# Minibinder variants against a Tessaracoccus DUF305 domain-containing protein

Target sequence: MEEAHNPQDAFAFEFDDTGAVSAVHLADDWSTFVPLEEFGFALLMAYAEQHAEAAAGNVAGFDTMRPGIRYPTQLRDDVIDLSRDVSSLLKALGSWSPTQGDPVDVGDRHRHITIQSLGGMPNDIKINESWLRTADAVRIESDIVEAFRAMSDEAPKDEVLGQLAGLRERLADVVQRRNDHSRGQES

Starting binder, 69 residues: SILYRYSEEGVTMAVERTPDGETYRFEVFVILYALRISGEVDSLEEAKEIGELLADDHVSALKEARANQ

The site is mostly helical. The binder's strands lie against target Phe41, Leu44, Met45 and Ala48, and its helix follows the target from Arg76 to Lys91. One binder loop hydrogen-bonds to target Asn123, while another reaches toward target Leu90, Leu164 and Arg168.

All structures and binding changes here are computed, not measured. Each variant is made from and compared with the current lead, initially the starting binder.

## 1. Tyr6Trp

With Tyr6Trp installed, the binder is predicted to bind about as well as before. Tyrosine on this first strand only grazes target Phe41, and so does tryptophan, so the larger ring appears to find little extra surface. The lead keeps Tyr6.

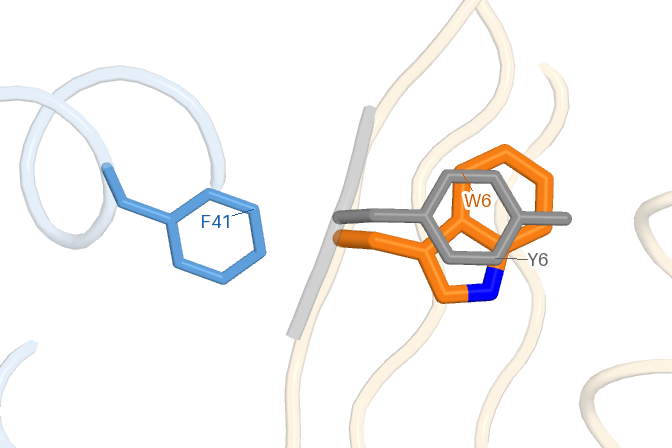
Tyr6Trp beside target Phe41, with the old side chain gray, the new one orange and target residues blue. Here and below, any dashes link polar atoms that lie close in one sampled model; only those that persist from model to model count as bonds in the text.

## 2. Ser1Asn/Leu62Tyr

The Ser1Asn/Leu62Tyr change seems to hurt predicted binding. In the lead, N-terminal Ser1 brushes target His5 and Pro7, and Leu62 on the binder helix brushes target Leu90. The variant cannot be placed reliably on the target. Tyrosine might crowd the helix face, but the two edits cannot be separated, and both are dropped.

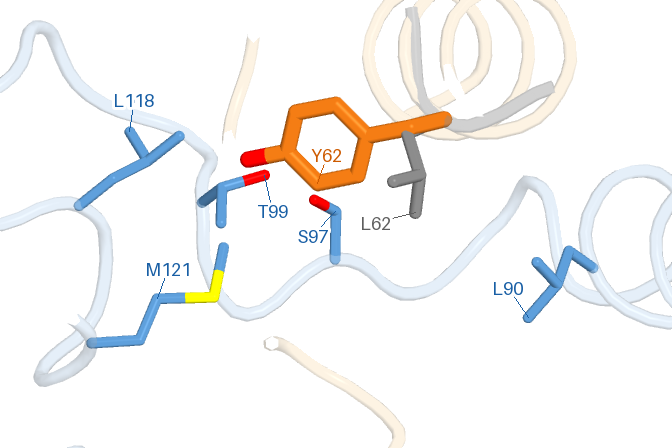
Leu62Tyr, laid onto the earlier design's pose, near target Leu90, Ser97, Thr99 and Met121.

## 3. Arg5Val

Flag on Arg5Val: possible loss of predicted affinity. Arg5, on the first strand, rests against target Phe41; with valine there is no dependable model of the complex. Arginine's long side chain can lie across an aromatic ring, and short, branched valine probably lacks the reach. Arg5 stays.

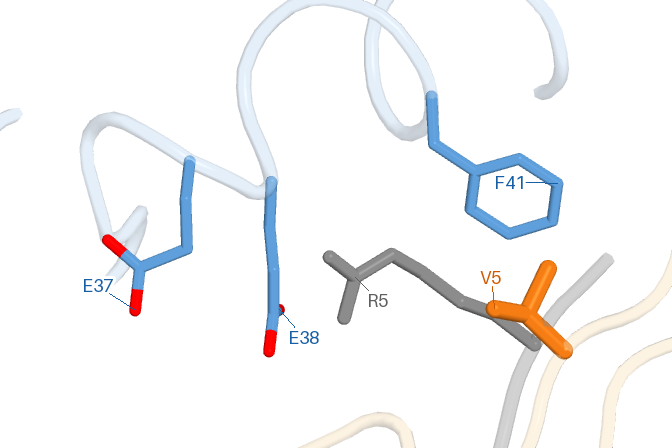
Arg5Val near target Glu37, Glu38 and Phe41.

## 4. Ile50Val

With Ile50Val in place, the binder is expected to be roughly equivalent. Both side chains reach from the binder helix to target Arg76, suggesting that this contact does not need isoleucine's extra carbon. The lead retains Ile50.

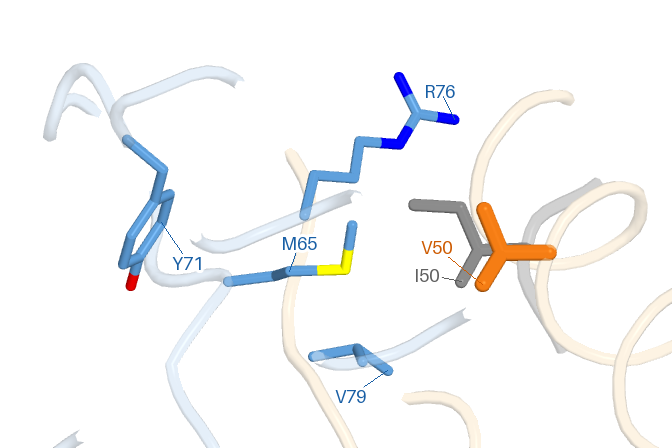
Ile50Val among target Met65, Tyr71, Arg76 and Val79.

## 5. Gln69Arg

The Gln69Arg change seems to do little to predicted binding. The binder's C-terminal glutamine hydrogen-bonds to the backbone of target Gly94 and touches Ser97 and Gln100. Arginine keeps only the Ser97 contact, which suggests that the others contribute little at this chain end. The edit is not adopted.

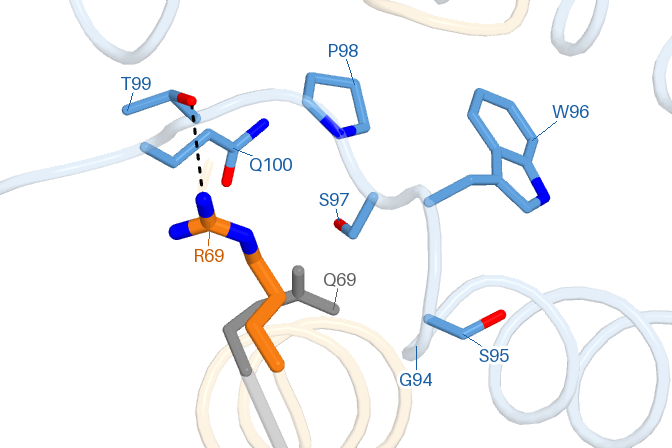
Gln69Arg beside the target stretch from Gly94 to Gln100.

## 6. Tyr33Phe

Flag on Tyr33Phe: possible gain in predicted affinity. Binder loop residue Tyr33 sits among target Leu90, Trp96, Leu164 and Leu167, with a backbone hydrogen bond to Arg168. Phenylalanine gives up that bond and the Trp96 contact, but keeps the leucines and adds target Leu171.

Burying a hydroxyl without a partner is costly, so a plain ring probably suits this leucine-lined pocket better. The variant becomes the current lead.

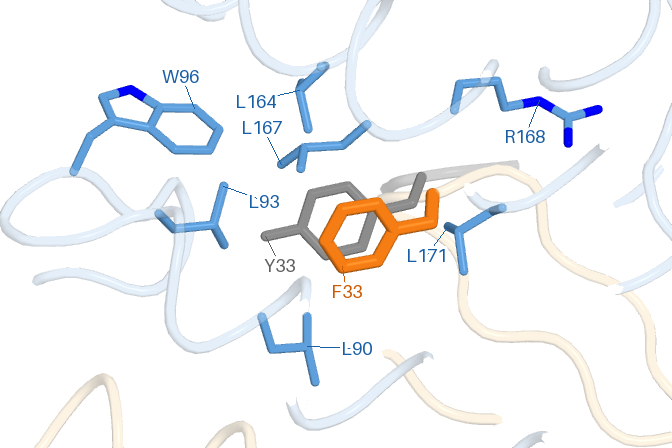
Tyr33Phe among target Leu90, Trp96, Leu164, Leu167, Arg168 and Leu171.

## 7. His58Phe

With His58Phe installed, the binder is predicted to be a superior one. His58, on the binder helix, lies against target Ser83 and Val86. Phenylalanine holds both contacts and extends to target Leu90, which binder Phe33 also touches. Replacing the polar imidazole with a hydrocarbon ring plausibly enlarges one shared hydrophobic cluster. Phe58 is carried forward.

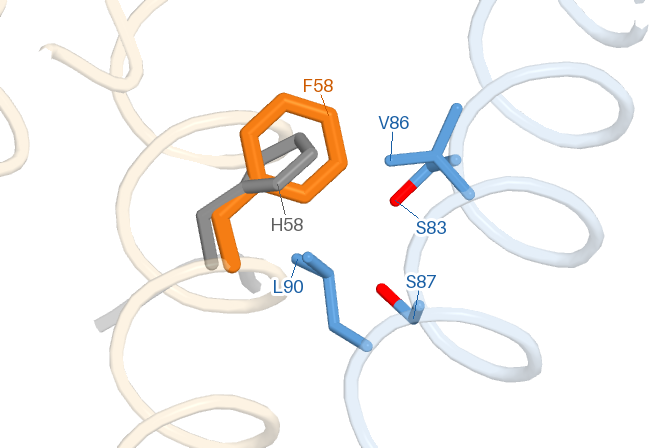
His58Phe against target Ser83, Val86, Ser87 and Leu90.

## 8. Thr12Leu

The Thr12Leu change appears to weaken modelled binding. Threonine on the second strand touches target Leu44, and leucine reaches Met45 as well. However, binder Ile2 loses target Pro7 and Phe41, and binder Arg5 also loses Phe41, while binder Tyr4 picks it up. The added bulk may shift how the sheet sits, costing more than the new contacts return. Thr12 remains.

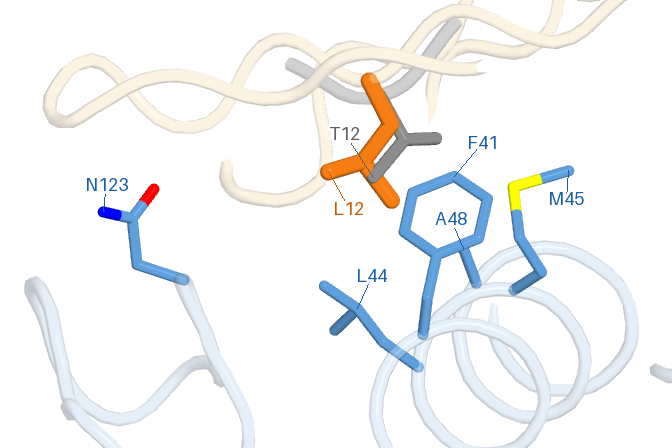
Thr12Leu near target Phe41, Leu44, Met45 and Ala48.

## 9. Arg5Leu/Phe33Arg

Flag on Arg5Leu/Phe33Arg: possible large loss of predicted affinity. In the lead, Arg5 lies against target Glu38 and Phe41, and Phe33 fills the pocket of target leucines. The variant yields no trustworthy bound arrangement.

A charge in that pocket is likely to be costly, and replacing Arg5 with valine is already predicted to hurt. Either edit could contribute, and neither is kept.

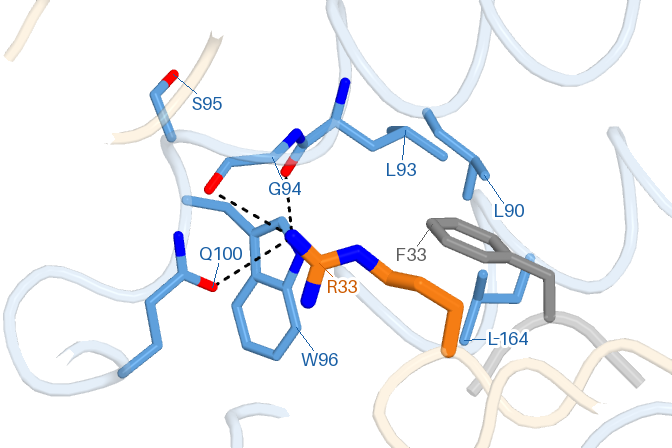
Phe33Arg among target Leu90, Leu93, Trp96 and Leu164.

## 10. Glu9Leu

With Glu9Leu installed, the binder is expected to bind more tightly. Both residues in this binder loop hydrogen-bond to target Asn123 through their backbone. Elsewhere, contacts with target Leu44, Thr99 and Gly94 disappear, so the contacts do not explain the gain. Shedding a charge near target Leu118 might play a part. Leu9 enters the current lead.

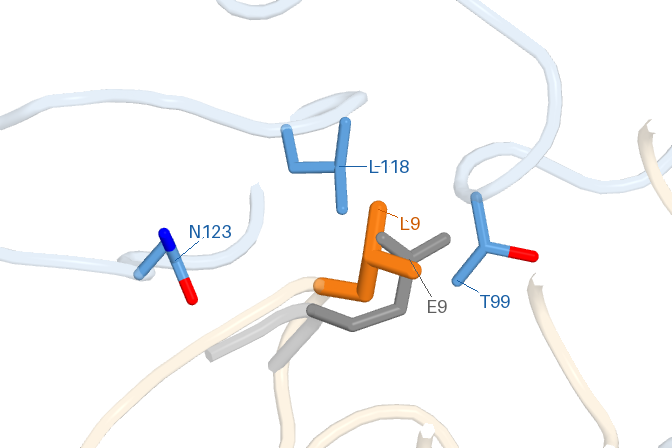
Glu9Leu near target Thr99, Leu118 and Asn123.

## 11. Ala61Leu

The Ala61Leu change seems to lower predicted affinity. Alanine on the binder helix fits against target Ser87 and Lys91, whereas leucine trades Lys91 for Leu90. Binder Phe33 also loses target Leu93 and Arg168, and binder Leu35 loses target Val86. The helices probably pass too closely here to admit leucine without disturbing the nearby cluster. The lead keeps Ala61.

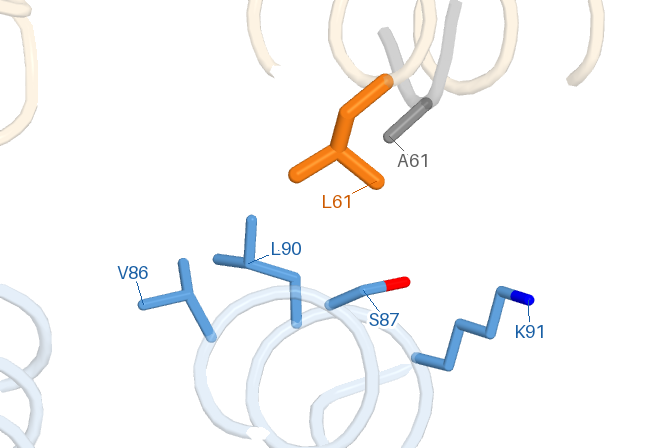
Ala61Leu facing target Val86, Ser87, Leu90 and Lys91.

## 12. Ser38Leu

Flag on Ser38Leu: probably no effect on predicted affinity. Serine on the fourth strand has no persistent target contact. The leucine variant forms backbone-to-backbone hydrogen bonds with target Ala60 and Phe62, but these do not involve the new side chain and bring no evident net benefit. Ser38 is retained.

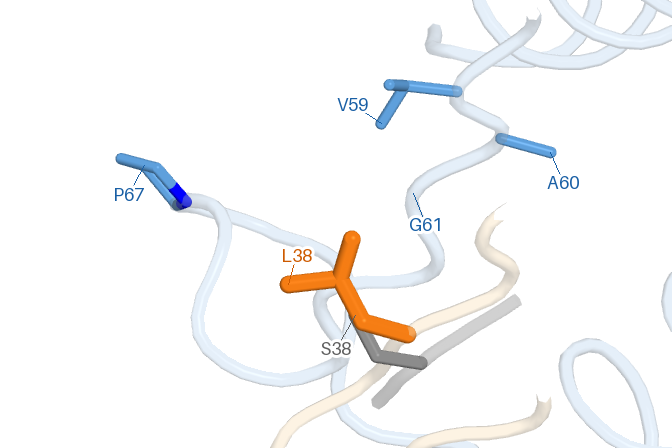
Ser38Leu beside target Val59, Ala60, Gly61 and Pro67.

## 13. Leu32Gln

With Leu32Gln in place, the binder is predicted to perform much the same. Leucine in this binder loop touches target Pro98 and Leu164, and its backbone hydrogen-bonds to Arg168. Glutamine preserves all of this and adds target Met121. Its methylenes may supply enough nonpolar surface to stand in for leucine. The lead stays with Leu32.

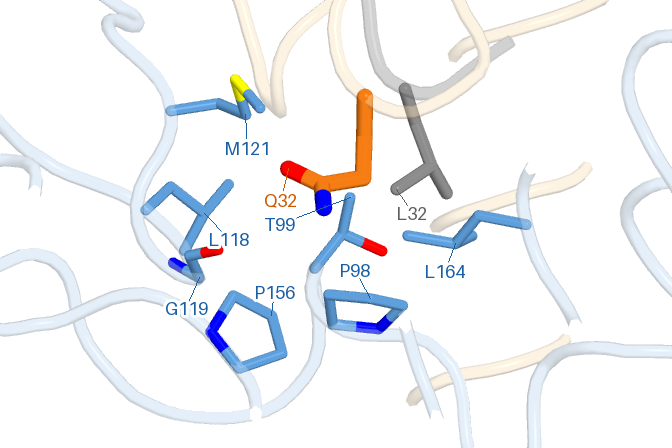
Leu32Gln among target Pro98, Leu118, Met121 and Leu164.

## 14. Leu9Phe

The Leu9Phe change looks harmful to modelled binding. The backbone hydrogen bond to target Asn123 survives, but binder Arg66 loses its bonds to the backbone of target Thr99 and Gly101, and binder Leu35 loses target Val86. The ring may be too bulky for this spot near Thr99, so hydrophobicity alone does not seem sufficient. Leu9 stays.

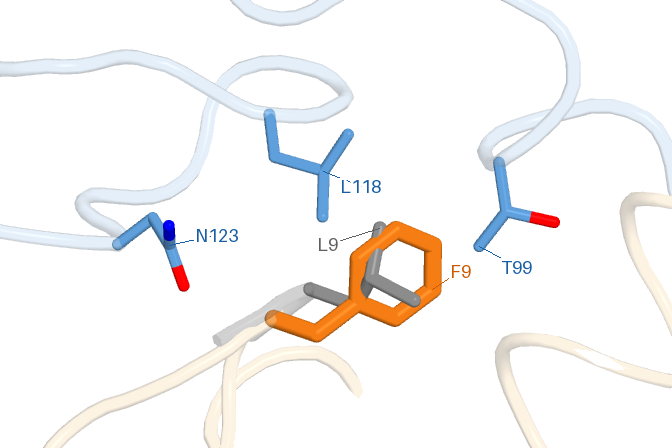
Leu9Phe near target Thr99, Leu118 and Asn123.

## 15. Glu27Asp/Gln69Asn

Flag on Glu27Asp/Gln69Asn: possible rise in predicted affinity. Glu27, on the binder's third strand, sits close to the like charge of target Glu49. The shorter aspartate avoids that approach and just skims target Met45. At the C-terminus, asparagine keeps glutamine's contacts with target Gly94, Ser95 and Gln100 and adds a hydrogen bond to the Leu93 backbone. Binder Arg17, Pro19 and Arg25 also engage target Asn6.

Eased repulsion and the new bonds are all plausible contributors, but neither edit is tested alone. Both are carried forward.

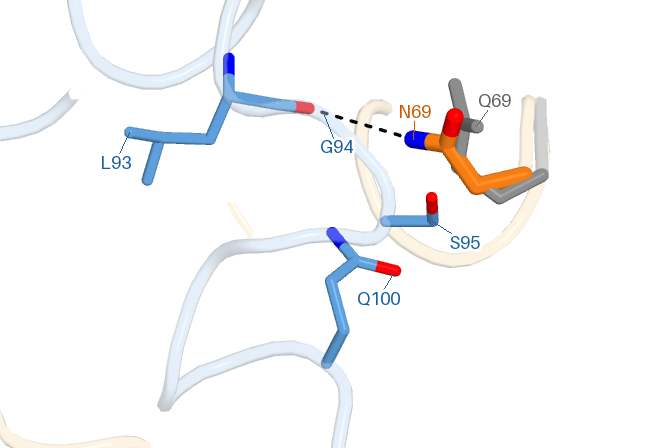
Gln69Asn beside target Leu93, Gly94, Ser95 and Gln100.

## The resulting design

The best design overall carries Glu9Leu/Glu27Asp/Tyr33Phe/His58Phe/Gln69Asn. It is predicted to bind far better than the starting binder, and its interface is modelled with confidence.

Its sequence: SILYRYSELGVTMAVERTPDGETYRFDVFVILFALRISGEVDSLEEAKEIGELLADDFVSALKEARANN

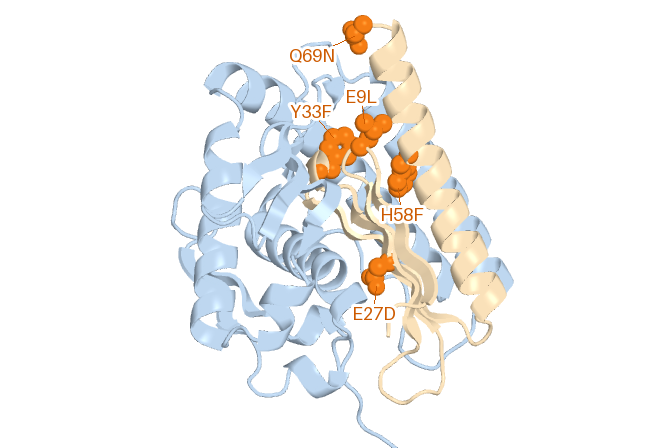
The whole final complex, with the target pale blue, the binder pale orange and side chains that differ from the start as orange spheres.

## What this target wants

The predictions favor nonpolar rings at binder positions 33 and 58, which meet at target Leu90. In the final model, Phe33 also contacts target Leu89 and Leu171, and Phe58 covers Ser83 and Val86. Both are preferred to their more polar predecessors, and a charge at 33 looks risky, though it is tested only in a pair.

Around this core, the predictions favor arginine at binder position 5 against target Phe41, and small side chains at 12 and 61, where leucine fares worse. At position 9, whose backbone bonds to target Asn123, leucine is preferred over both glutamate and phenylalanine. Asp27 and Asn69 are favored together, consistent with keeping acids away from target Glu49 and offering a short amide to the target backbone at Leu93.

Salt bridges from binder Glu49 to target Arg76 and from binder Glu64 to target Lys91 appear in both the starting and final models, but are untested. Binder positions 6, 32, 38 and 50 tolerate the substitutions tried. The main thing to avoid is extra bulk where the fit is already close, since a new local contact can come at the expense of others across the modelled interface.